# Shaping a minibinder against RNA 2',3'-cyclic phosphodiesterase

The target is the RNA 2',3'-cyclic phosphodiesterase of Methanothermobacter thermautotrophicus.

Target sequence: MKVRAFLAVDLDEGLRDHVSRIQDTLKSADAQVKFVEPENLHFTLKFFGDVGEGKLRRIENVVRDTLRGYEPFEISIRGAGVFPNPRYIRVVWLGVENPETFSDLQRSLDMEFVKMGFRPERDYVPHLTVGRVKGPRNRDKLAELIGELQNVEVGSMRVSEVSLKRSELTPAGPIYTDMEVFRL

Starting binder sequence: GPGLYYPFLKAMRDDYDAQKLMKIAVEILRKSKTPQEFNSKVVKKLEEMIKNGNDSDDVKWLLDFMSSLTDEDAEDFVEDLKDVEDDF

The two are predicted to dock like this:
């Protein structure tokens, strides 16, 4: 049996209301945006796709071994952006001001995952997806609001755990389940 | 950052509404000899879907986006798509 799996750092509970206020500001554009639920906010470290039980255990071992080299660290969440570009917004995200340790952790993990046969990542830039645009209504107004949030201060959090998650895609949105949680 | 379209394409893996469209795009990629051929075929397919009543907002969004790509953009897009094609 294969499961659709990814590795992530969940947004600190103390920052959920801060992100929700940013999402509320974006709602004023009256654009077609499906916003990420507070409990689903996260930073992705690696996407594995559909993997079997044996590979999941190997992933767990890589995570445990890699995390031995890290102590809990802080990140500051700041700024807003889009993918792919402001003219054709599909994804709205918040950035990390001081990403260096997070990026190093992600890179260290990826180097080991590549040895297992996973494709290497092209970059190690953390971002927090907060919404997905589902249609064209008021897209220009949405882009304008996001531009005004380019330097928004959201808050800081401590990265102290990493979660291996199962993803089930549904029409109502993804359902995420923690399969294993690893502490730094 | 690196790969203009790479972060966008990775994000589509978690987008339920995008899954069918991304599978279609990957199938066209595998049958195309150049990025320009790929882009042209995807645009044509999306136009046909709209004519046949398959005109969801996701189809319209993707058509508008793909129609905006220059030849150079299409080269970058195809290069980035190849890195995630097995995820769809």
């Amino acid at each position: 049996m294969k499961v659709r799996a990814f590795l992530a750092v969940d947004l600190d509970e103390g920052l959920r209301d801060h992100v929700s206020r940013i999402q509320d500001t974006l709602k004023s554009a009256d654009a077609q945006v499906k916003f990420v639920e507070p409990e689903n906010l996260h930073f992705t470290l690696k996407f594995f796709g559909d993997v079997g039980e044996g590979k999941l255990r190997r992933i767990e071992n890589v995570v445990r071994d890699t995390l031995r080299g890290y102590e809990p660290f802080e990140i500051s969440i700041r700024g807003a952006g889009v993918f792919p570009n402001p003219r054709y917004i599909r994804v709205v995200w918040l950035g990390v001001e001081n990403p260096e340790t997070f990026s190093d952790l992600q890179r260290s993990l990826d180097m080991e995952f590549v040895k297992m046969g996973f494709r290497p990542e092209r970059d190690y830039v953390p971002h927090l997806t907060v919404g997905r645009v589902k249609g064209p209504r008021n897209r220009d107004k949405l882009a304008e609001l996001i531009g005004e949030l380019q330097n928004v201060e959201v808050g800081s959090m401590r990265v102290s755990e990493v979660s291996l998650k199962r993803s089930e895609l549904t029409p109502a949105g993804p359902i995420y389940t923690d399969m294993e949680v690893f502490r730094l | 950052g690196p790969g203009l379209y790479y972060p966008f394409l990775k994000a589509m893996r978690d987008d339920y509404d995008a899954q069918k469209l991304m599978k279609i795009a990957v199938e066209i990629l595998r049958k195309s000899k150049t990025p320009q051929e790929f882009n042209s075929k995807v645009v044509k397919k999306l136009e046909e879907m709209i004519k046949n009543g398959n005109d969801s907002d996701d189809v319209k969004w993707l058509l508008d986006f793909m129609s905006s790509l220059t030849d150079e953009d299409a080269e970058d897009f195809v290069e980035d798509l190849k890195d995630v094609e097995d995820d769809f």

Every structure and binding effect described here is a computed prediction, not a measurement.

## Binder helices 2 and 4 and their neighbours

The first change is D17E, and its predicted effect is a looser hold on the target. In binder helix 2, D17 forms a salt bridge with target K134, whereas E17 finds no lasting partner. Since the charge is the same, the longer side chain probably puts it in a less useful place. The starting design remains the parent sequence, on which the next mutant is built.

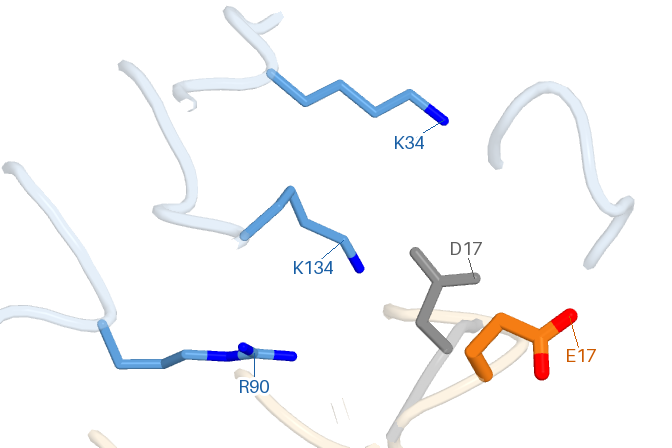
D17E near target K34, R90 and K134, with the old side chain gray, the new one orange and target residues blue. Throughout, dashed lines are the polar contacts of just the one model drawn; some don't hold up in repeat predictions, and the text doesn't count them.

The Y16F+D58Q+D80T mutant is predicted to bind worse than the parent sequence and is dropped. Binder F16 lies against target L169, T170 and P171 as the tyrosine does. Binder Q58 gives up salt bridges to target R90 and K134, while T80 gains a hydrogen bond to target R122. No one change can be singled out as the cause.

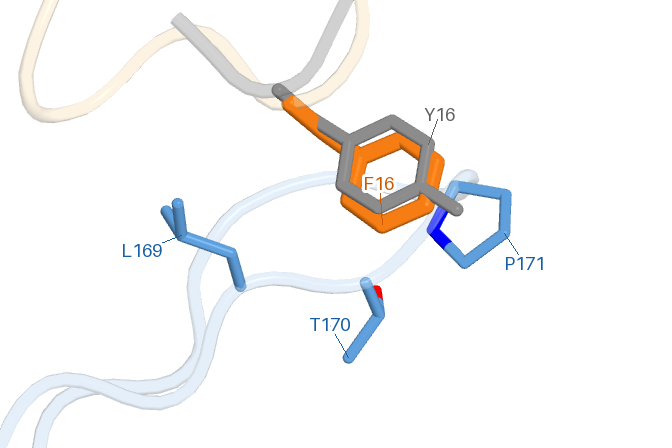
Y16F beside target L169, T170 and P171.

Introduce P2N+Y16Q+F65V and you get a steep decline in predicted binding. In the parent sequence, which is retained, P2 only grazes target R122, but Y16 rests on target L169 to P171, and F65 on target P84 and Y88. Removing both rings may cost important packing, though the mutant cannot be placed reliably enough to check.

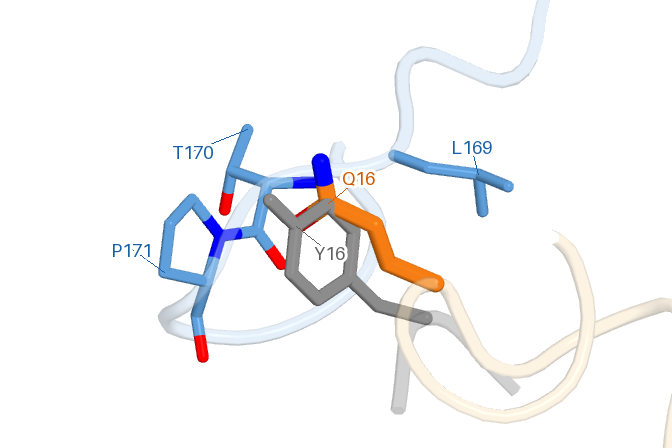
Y16Q with target L169, T170 and P171.

## Binder helix 1 and the target's arginines

The binder bearing M12E+D64E is expected to stick better, and it becomes the parent sequence. Binder M12 merely leans on target R90, whereas E12 forms a salt bridge with it. In binder helix 4, E64 preserves the salt bridge to target R139 but leaves target Y88. The new charge pair is a plausible source of the gain, although neither change is tested alone.

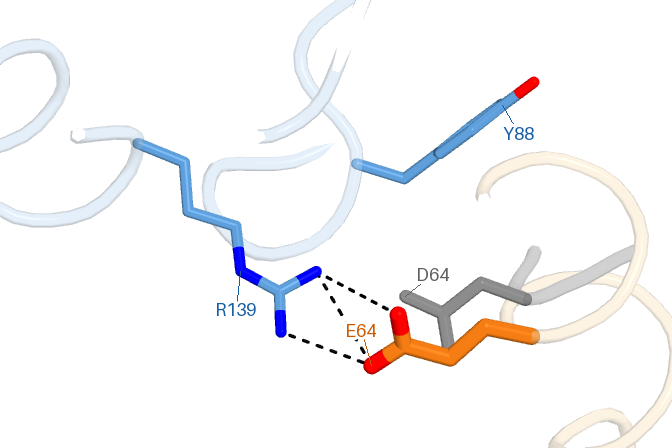
D64E with target Y88 and R139.

Against the target, the A11E form is predicted to perform far worse than the parent sequence and is set aside. Binder E11 keeps alanine's backbone hydrogen bond to target R132, nestles against target F83, V91 and H127, and hydrogen-bonds to H127 and T129. Meanwhile, binder D14 and E64 lose their salt bridges to target R4 and R139, respectively. Fitting the larger residue into this particular sequence may cost more than its contacts repay.

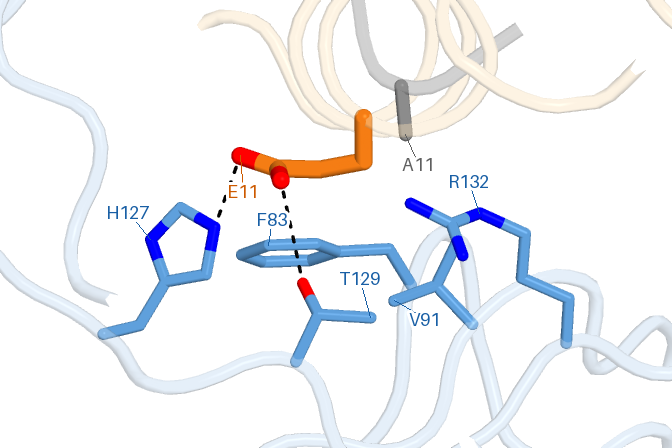
A11E among target F83, V91, H127, T129 and R132.

With E12D+Q19I+D87M, the computed hold is much looser, so the parent sequence stands. Each position keeps its target partner: D12 pairs with R90, I19 touches L169, and M87 touches F47. Those local contacts do not explain the drop, though losses elsewhere, including the salt bridge from binder D14 to target R4, may contribute.

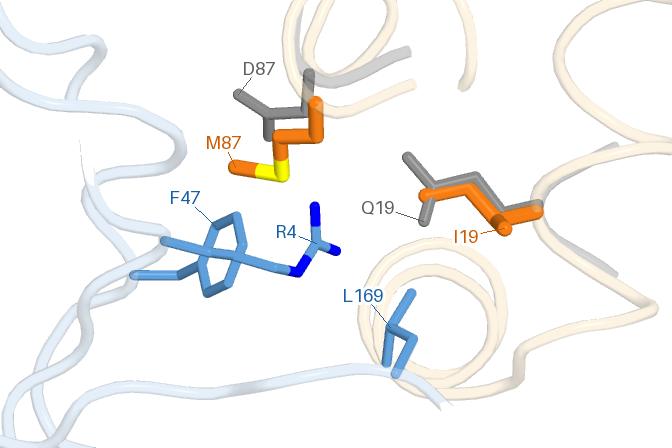
Q19I and D87M with target R4, F47 and L169.

Compared with the parent sequence, D14M+F65I is predicted to bind far worse and is discarded. It removes the acid that pairs with target R4 and the ring that meets target Y88, and no trustworthy bound arrangement emerges. Both mutants that replace binder F65 have now behaved this way, which suggests the ring matters, although each has other changes.

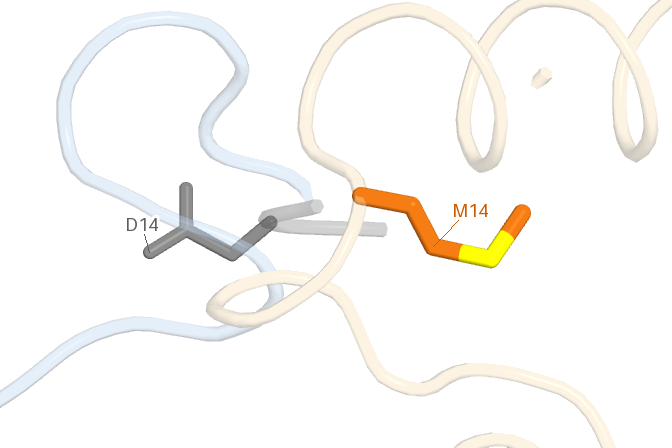
D14M, with the old binder overlaid on the new pose and no target residue near enough to draw.

Introduce Y5K and there is no real shift in predicted binding, so Y5 stays. The binder's tyrosine lies against target P84, which the lysine hardly reaches. That contact seems dispensable, perhaps because binder Y6 takes up contact with P84.

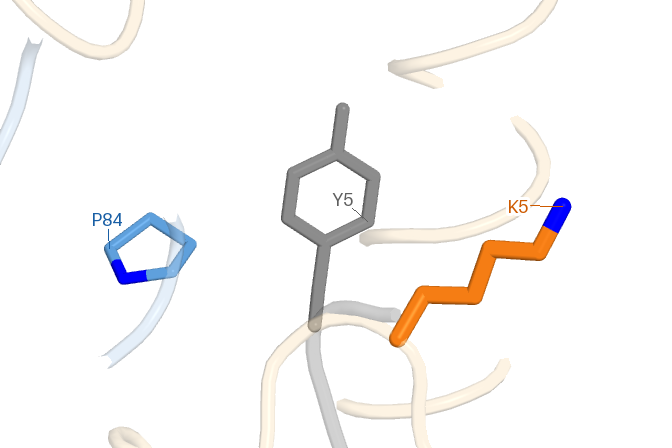
Y5K beside target P84.

## The target's R122 loop and nearby strands

The binder bearing D80W is expected to stick far worse than the parent sequence and is not kept. In the current parent sequence, D80 on helix 5 forms a salt bridge with target R122. Tryptophan has no charge to offer and only brushes that arginine. Binder F8 also loses contact with target F83 and Y88, suggesting a wider disturbance.

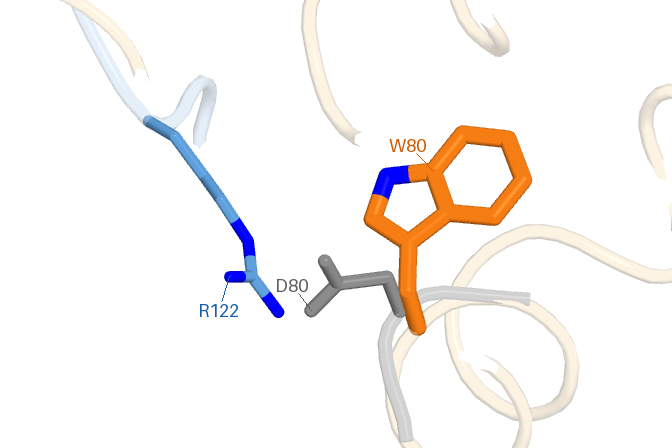
D80W and target R122, with the old binder overlaid on the new pose.

The D83Y form outperforms the parent sequence in predicted binding and replaces it. Binder position 83 trades its salt bridge with target R122 for a hydrogen bond to it and packing against target E121 and R122. With other contacts unchanged, the gain probably comes from covering more of this loop while keeping a polar link.

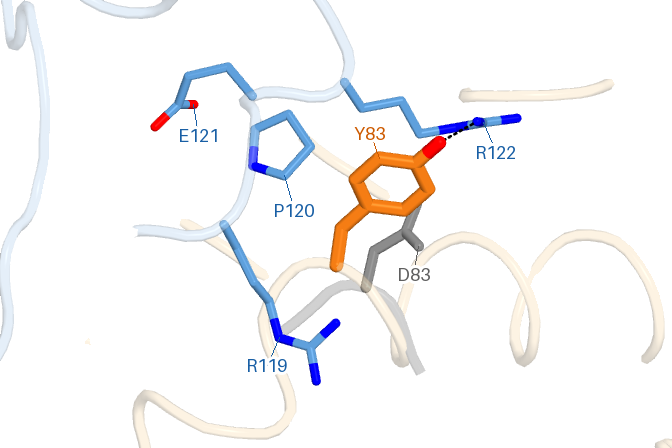
D83Y along target R119, P120, E121 and R122.

The change P7Q leaves the modelled hold neither tighter nor looser, and it is not adopted. Like the proline, binder Q7 sits against target F83, and it adds a hydrogen bond to target D123. Such a bond may bring little net benefit, because both partners give up bonds to water to form it.

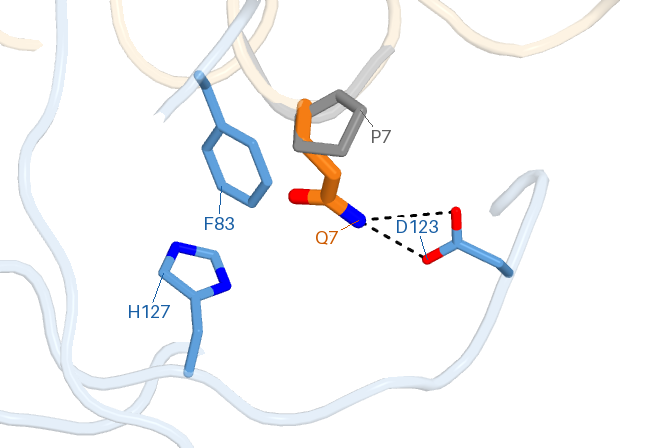
P7Q with target F83, D123 and H127.

Set against the parent sequence, P7N+A11E+Y83A is predicted to bind slightly better and takes its place. Binder N7 keeps contact with target F83 and hydrogen-bonds to target D123. Where A11 scarcely meets the target, E11 lies against V91, hydrogen-bonds to H127 and T129, and forms a salt bridge with R132. Binder A83 still touches target R122 but loses the tyrosine's hydrogen bond.

Recall that A11E alone does badly in an earlier parent sequence, where it makes no salt bridge to target R132. Its value seems to depend on the surrounding sequence, and this small gain belongs to the combination.

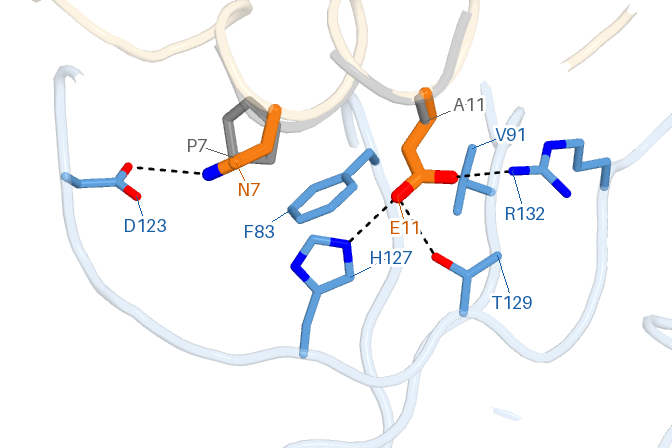
A11E and P7N with target F83, V91, D123, H127, T129 and R132.

## Around target Y88, R90 and R132

Introduce D58H and predicted binding stays about level, so the parent sequence is unchanged. Binder D58 forms salt bridges with target R90 and K134, while H58 rests against R90 and hydrogen-bonds to it. A negative charge appears unnecessary here, despite the basic neighbours.

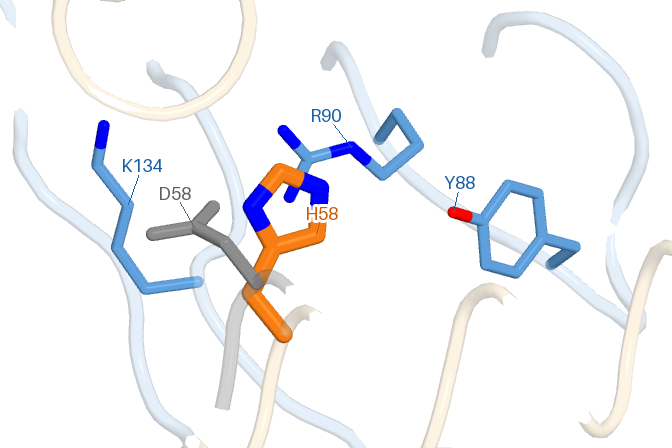
D58H near target Y88, R90 and K134.

The binder bearing A18Y is expected to stick less well and is rejected. Binder A18 hardly reaches target R90, whereas Y18 presses against it and hydrogen-bonds to target Y88. However, binder E12 loses its packing with R90, and binder W61 its hydrogen bond to the backbone of target I89. The ring may be crowding an already occupied region.

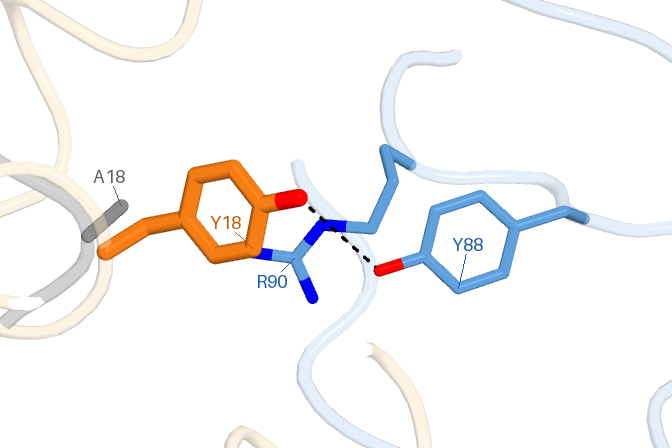
A18Y with target Y88 and R90.

The S68F form is predicted to perform worse than the parent sequence, so serine remains. Binder S68 sits against target Y88, yet the larger F68 makes only glancing contact. The ring apparently cannot use the serine's spot to stack on the tyrosine.

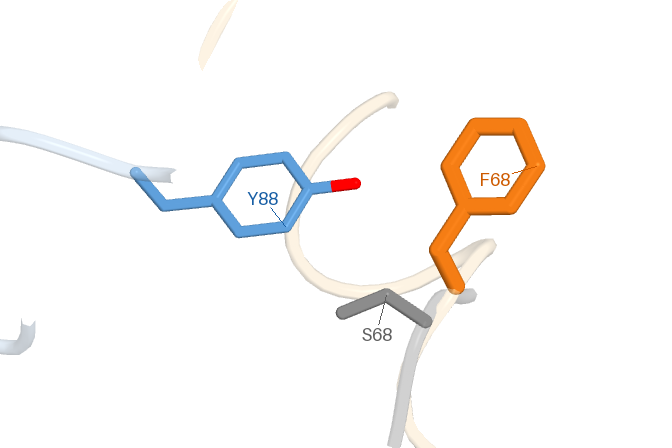
S68F beside target Y88.

With E11S+E12Q+D14L, the computed hold is about the same, and the changes are not kept. Binder S11 has just a backbone hydrogen bond to target R132 in place of the glutamate's network, and Q12 loses the salt bridge to target R90. Binder L14 exchanges a salt bridge with R132 for contact with target F6 and F47. New hydrophobic packing may offset the lost polar interactions.

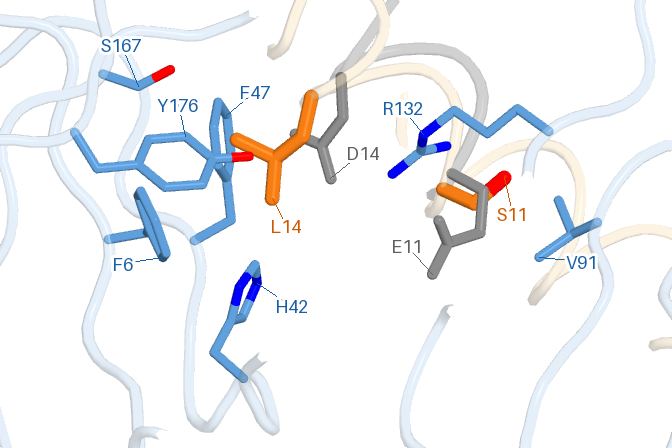
D14L and E11S with target residues including F6, F47, V91 and R132.

The D58Q mutant is predicted to bind slightly better and becomes the parent sequence. Binder Q58 only skims target R90 and K134, giving up both salt bridges. In exchange, binder D15 pairs with R90, F8 reaches target Y88, and W61 reaches target V133. Removing the charge may let these neighbours settle more favorably. The earlier decline with Y16F+D58Q+D80T may therefore reflect the other changes or the different parent sequence.

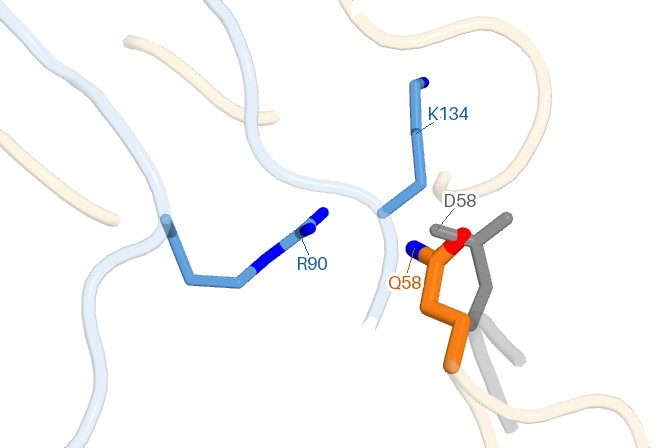
D58Q with target R90 and K134.

## The target's L169 to P171 patch and binder helix 5

Introduce Y16L+E79K+D87Y and you get no appreciable shift in predicted binding, so the parent sequence stays. Binder L16 covers target L169, T170 and P171 as tyrosine does, and Y87 preserves contact with target F47. At binder position 79, a salt bridge to target R122 gives way to neighbouring positive charges. A new salt bridge from binder D14 to target R4 may help compensate.

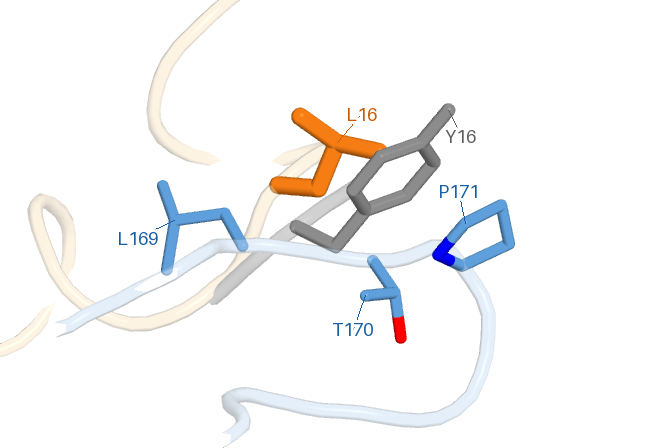
Y16L against target L169, T170 and P171.

The binder bearing Y16T+K82Q is expected to stick about as well as the parent sequence and is not adopted. Binder T16 covers less of the patch than tyrosine, but touches target T170 and hydrogen-bonds to its backbone. Binder Q82 loses the backbone hydrogen bond to target R119, while binder A83 gains one. These exchanges seem to balance.

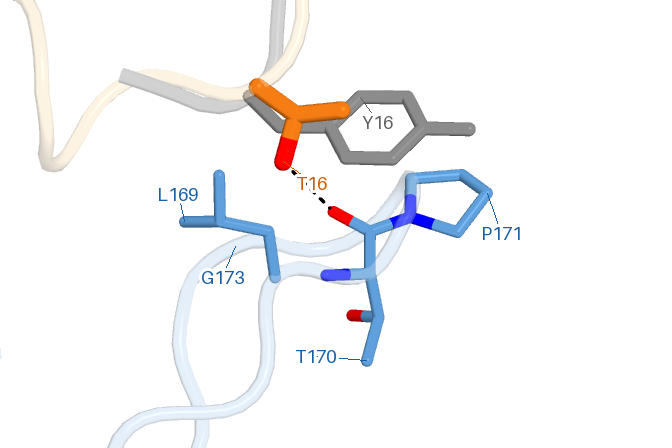
Y16T with target L169, T170, P171 and G173.

## The whole interface

The best design carries P7N+A11E+M12E+D58Q+D64E+D83A relative to the start. It is predicted to bind far better than the starting binder, and its interface is modelled with confidence.

Final binder sequence: GPGLYYNFLKEERDDYDAQKLMKIAVEILRKSKTPQEFNSKVVKKLEEMIKNGNDSDQVKWLLEFMSSLTDEDAEDFVEDLKAVEDDF

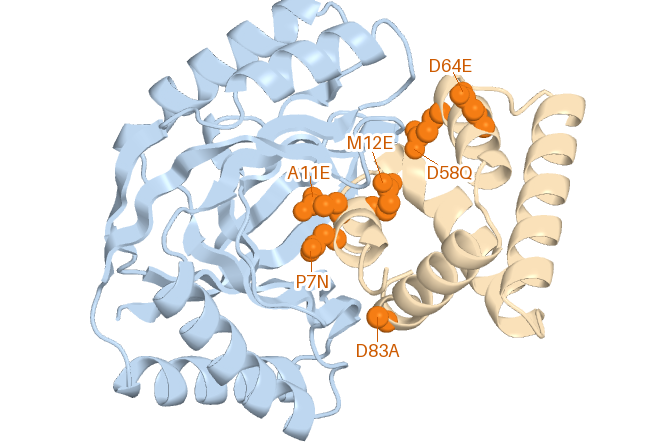
The final complex, with the target pale blue, the binder pale orange and side chains that differ from the start as orange spheres.

The predictions favor a binder that meets this target's basic residues with well-placed acids. Binder E12 and D15 pair with target R90, D15 and D17 with target K134, E64 with target R139, E79 and D80 with target R122, and D86 with target R119. Single changes support aspartate at binder positions 17 and 80 most directly. Binder E11 and D14 engage target R132, but E11 depends on context, and a less charged combination including L14 does about as well. At binder position 58, neutral glutamine is slightly preferred.

They also favor keeping the aromatic packing of binder F8, W61 and F65 around target P84 and Y88, although none of these is changed in isolation. Binder position 16 faces target L169 to P171 and accepts tyrosine, leucine or threonine in the combinations tried. At binder position 83, beside target R122, tyrosine improves on aspartate, and alanine serves alongside N7 and E11.

The predictions argue against bulky rings at binder positions 18, 68 and 80, a longer acid at 17 and, less certainly, smaller aliphatic residues at 65. Against this target, an added contact is worth judging together with whatever it displaces.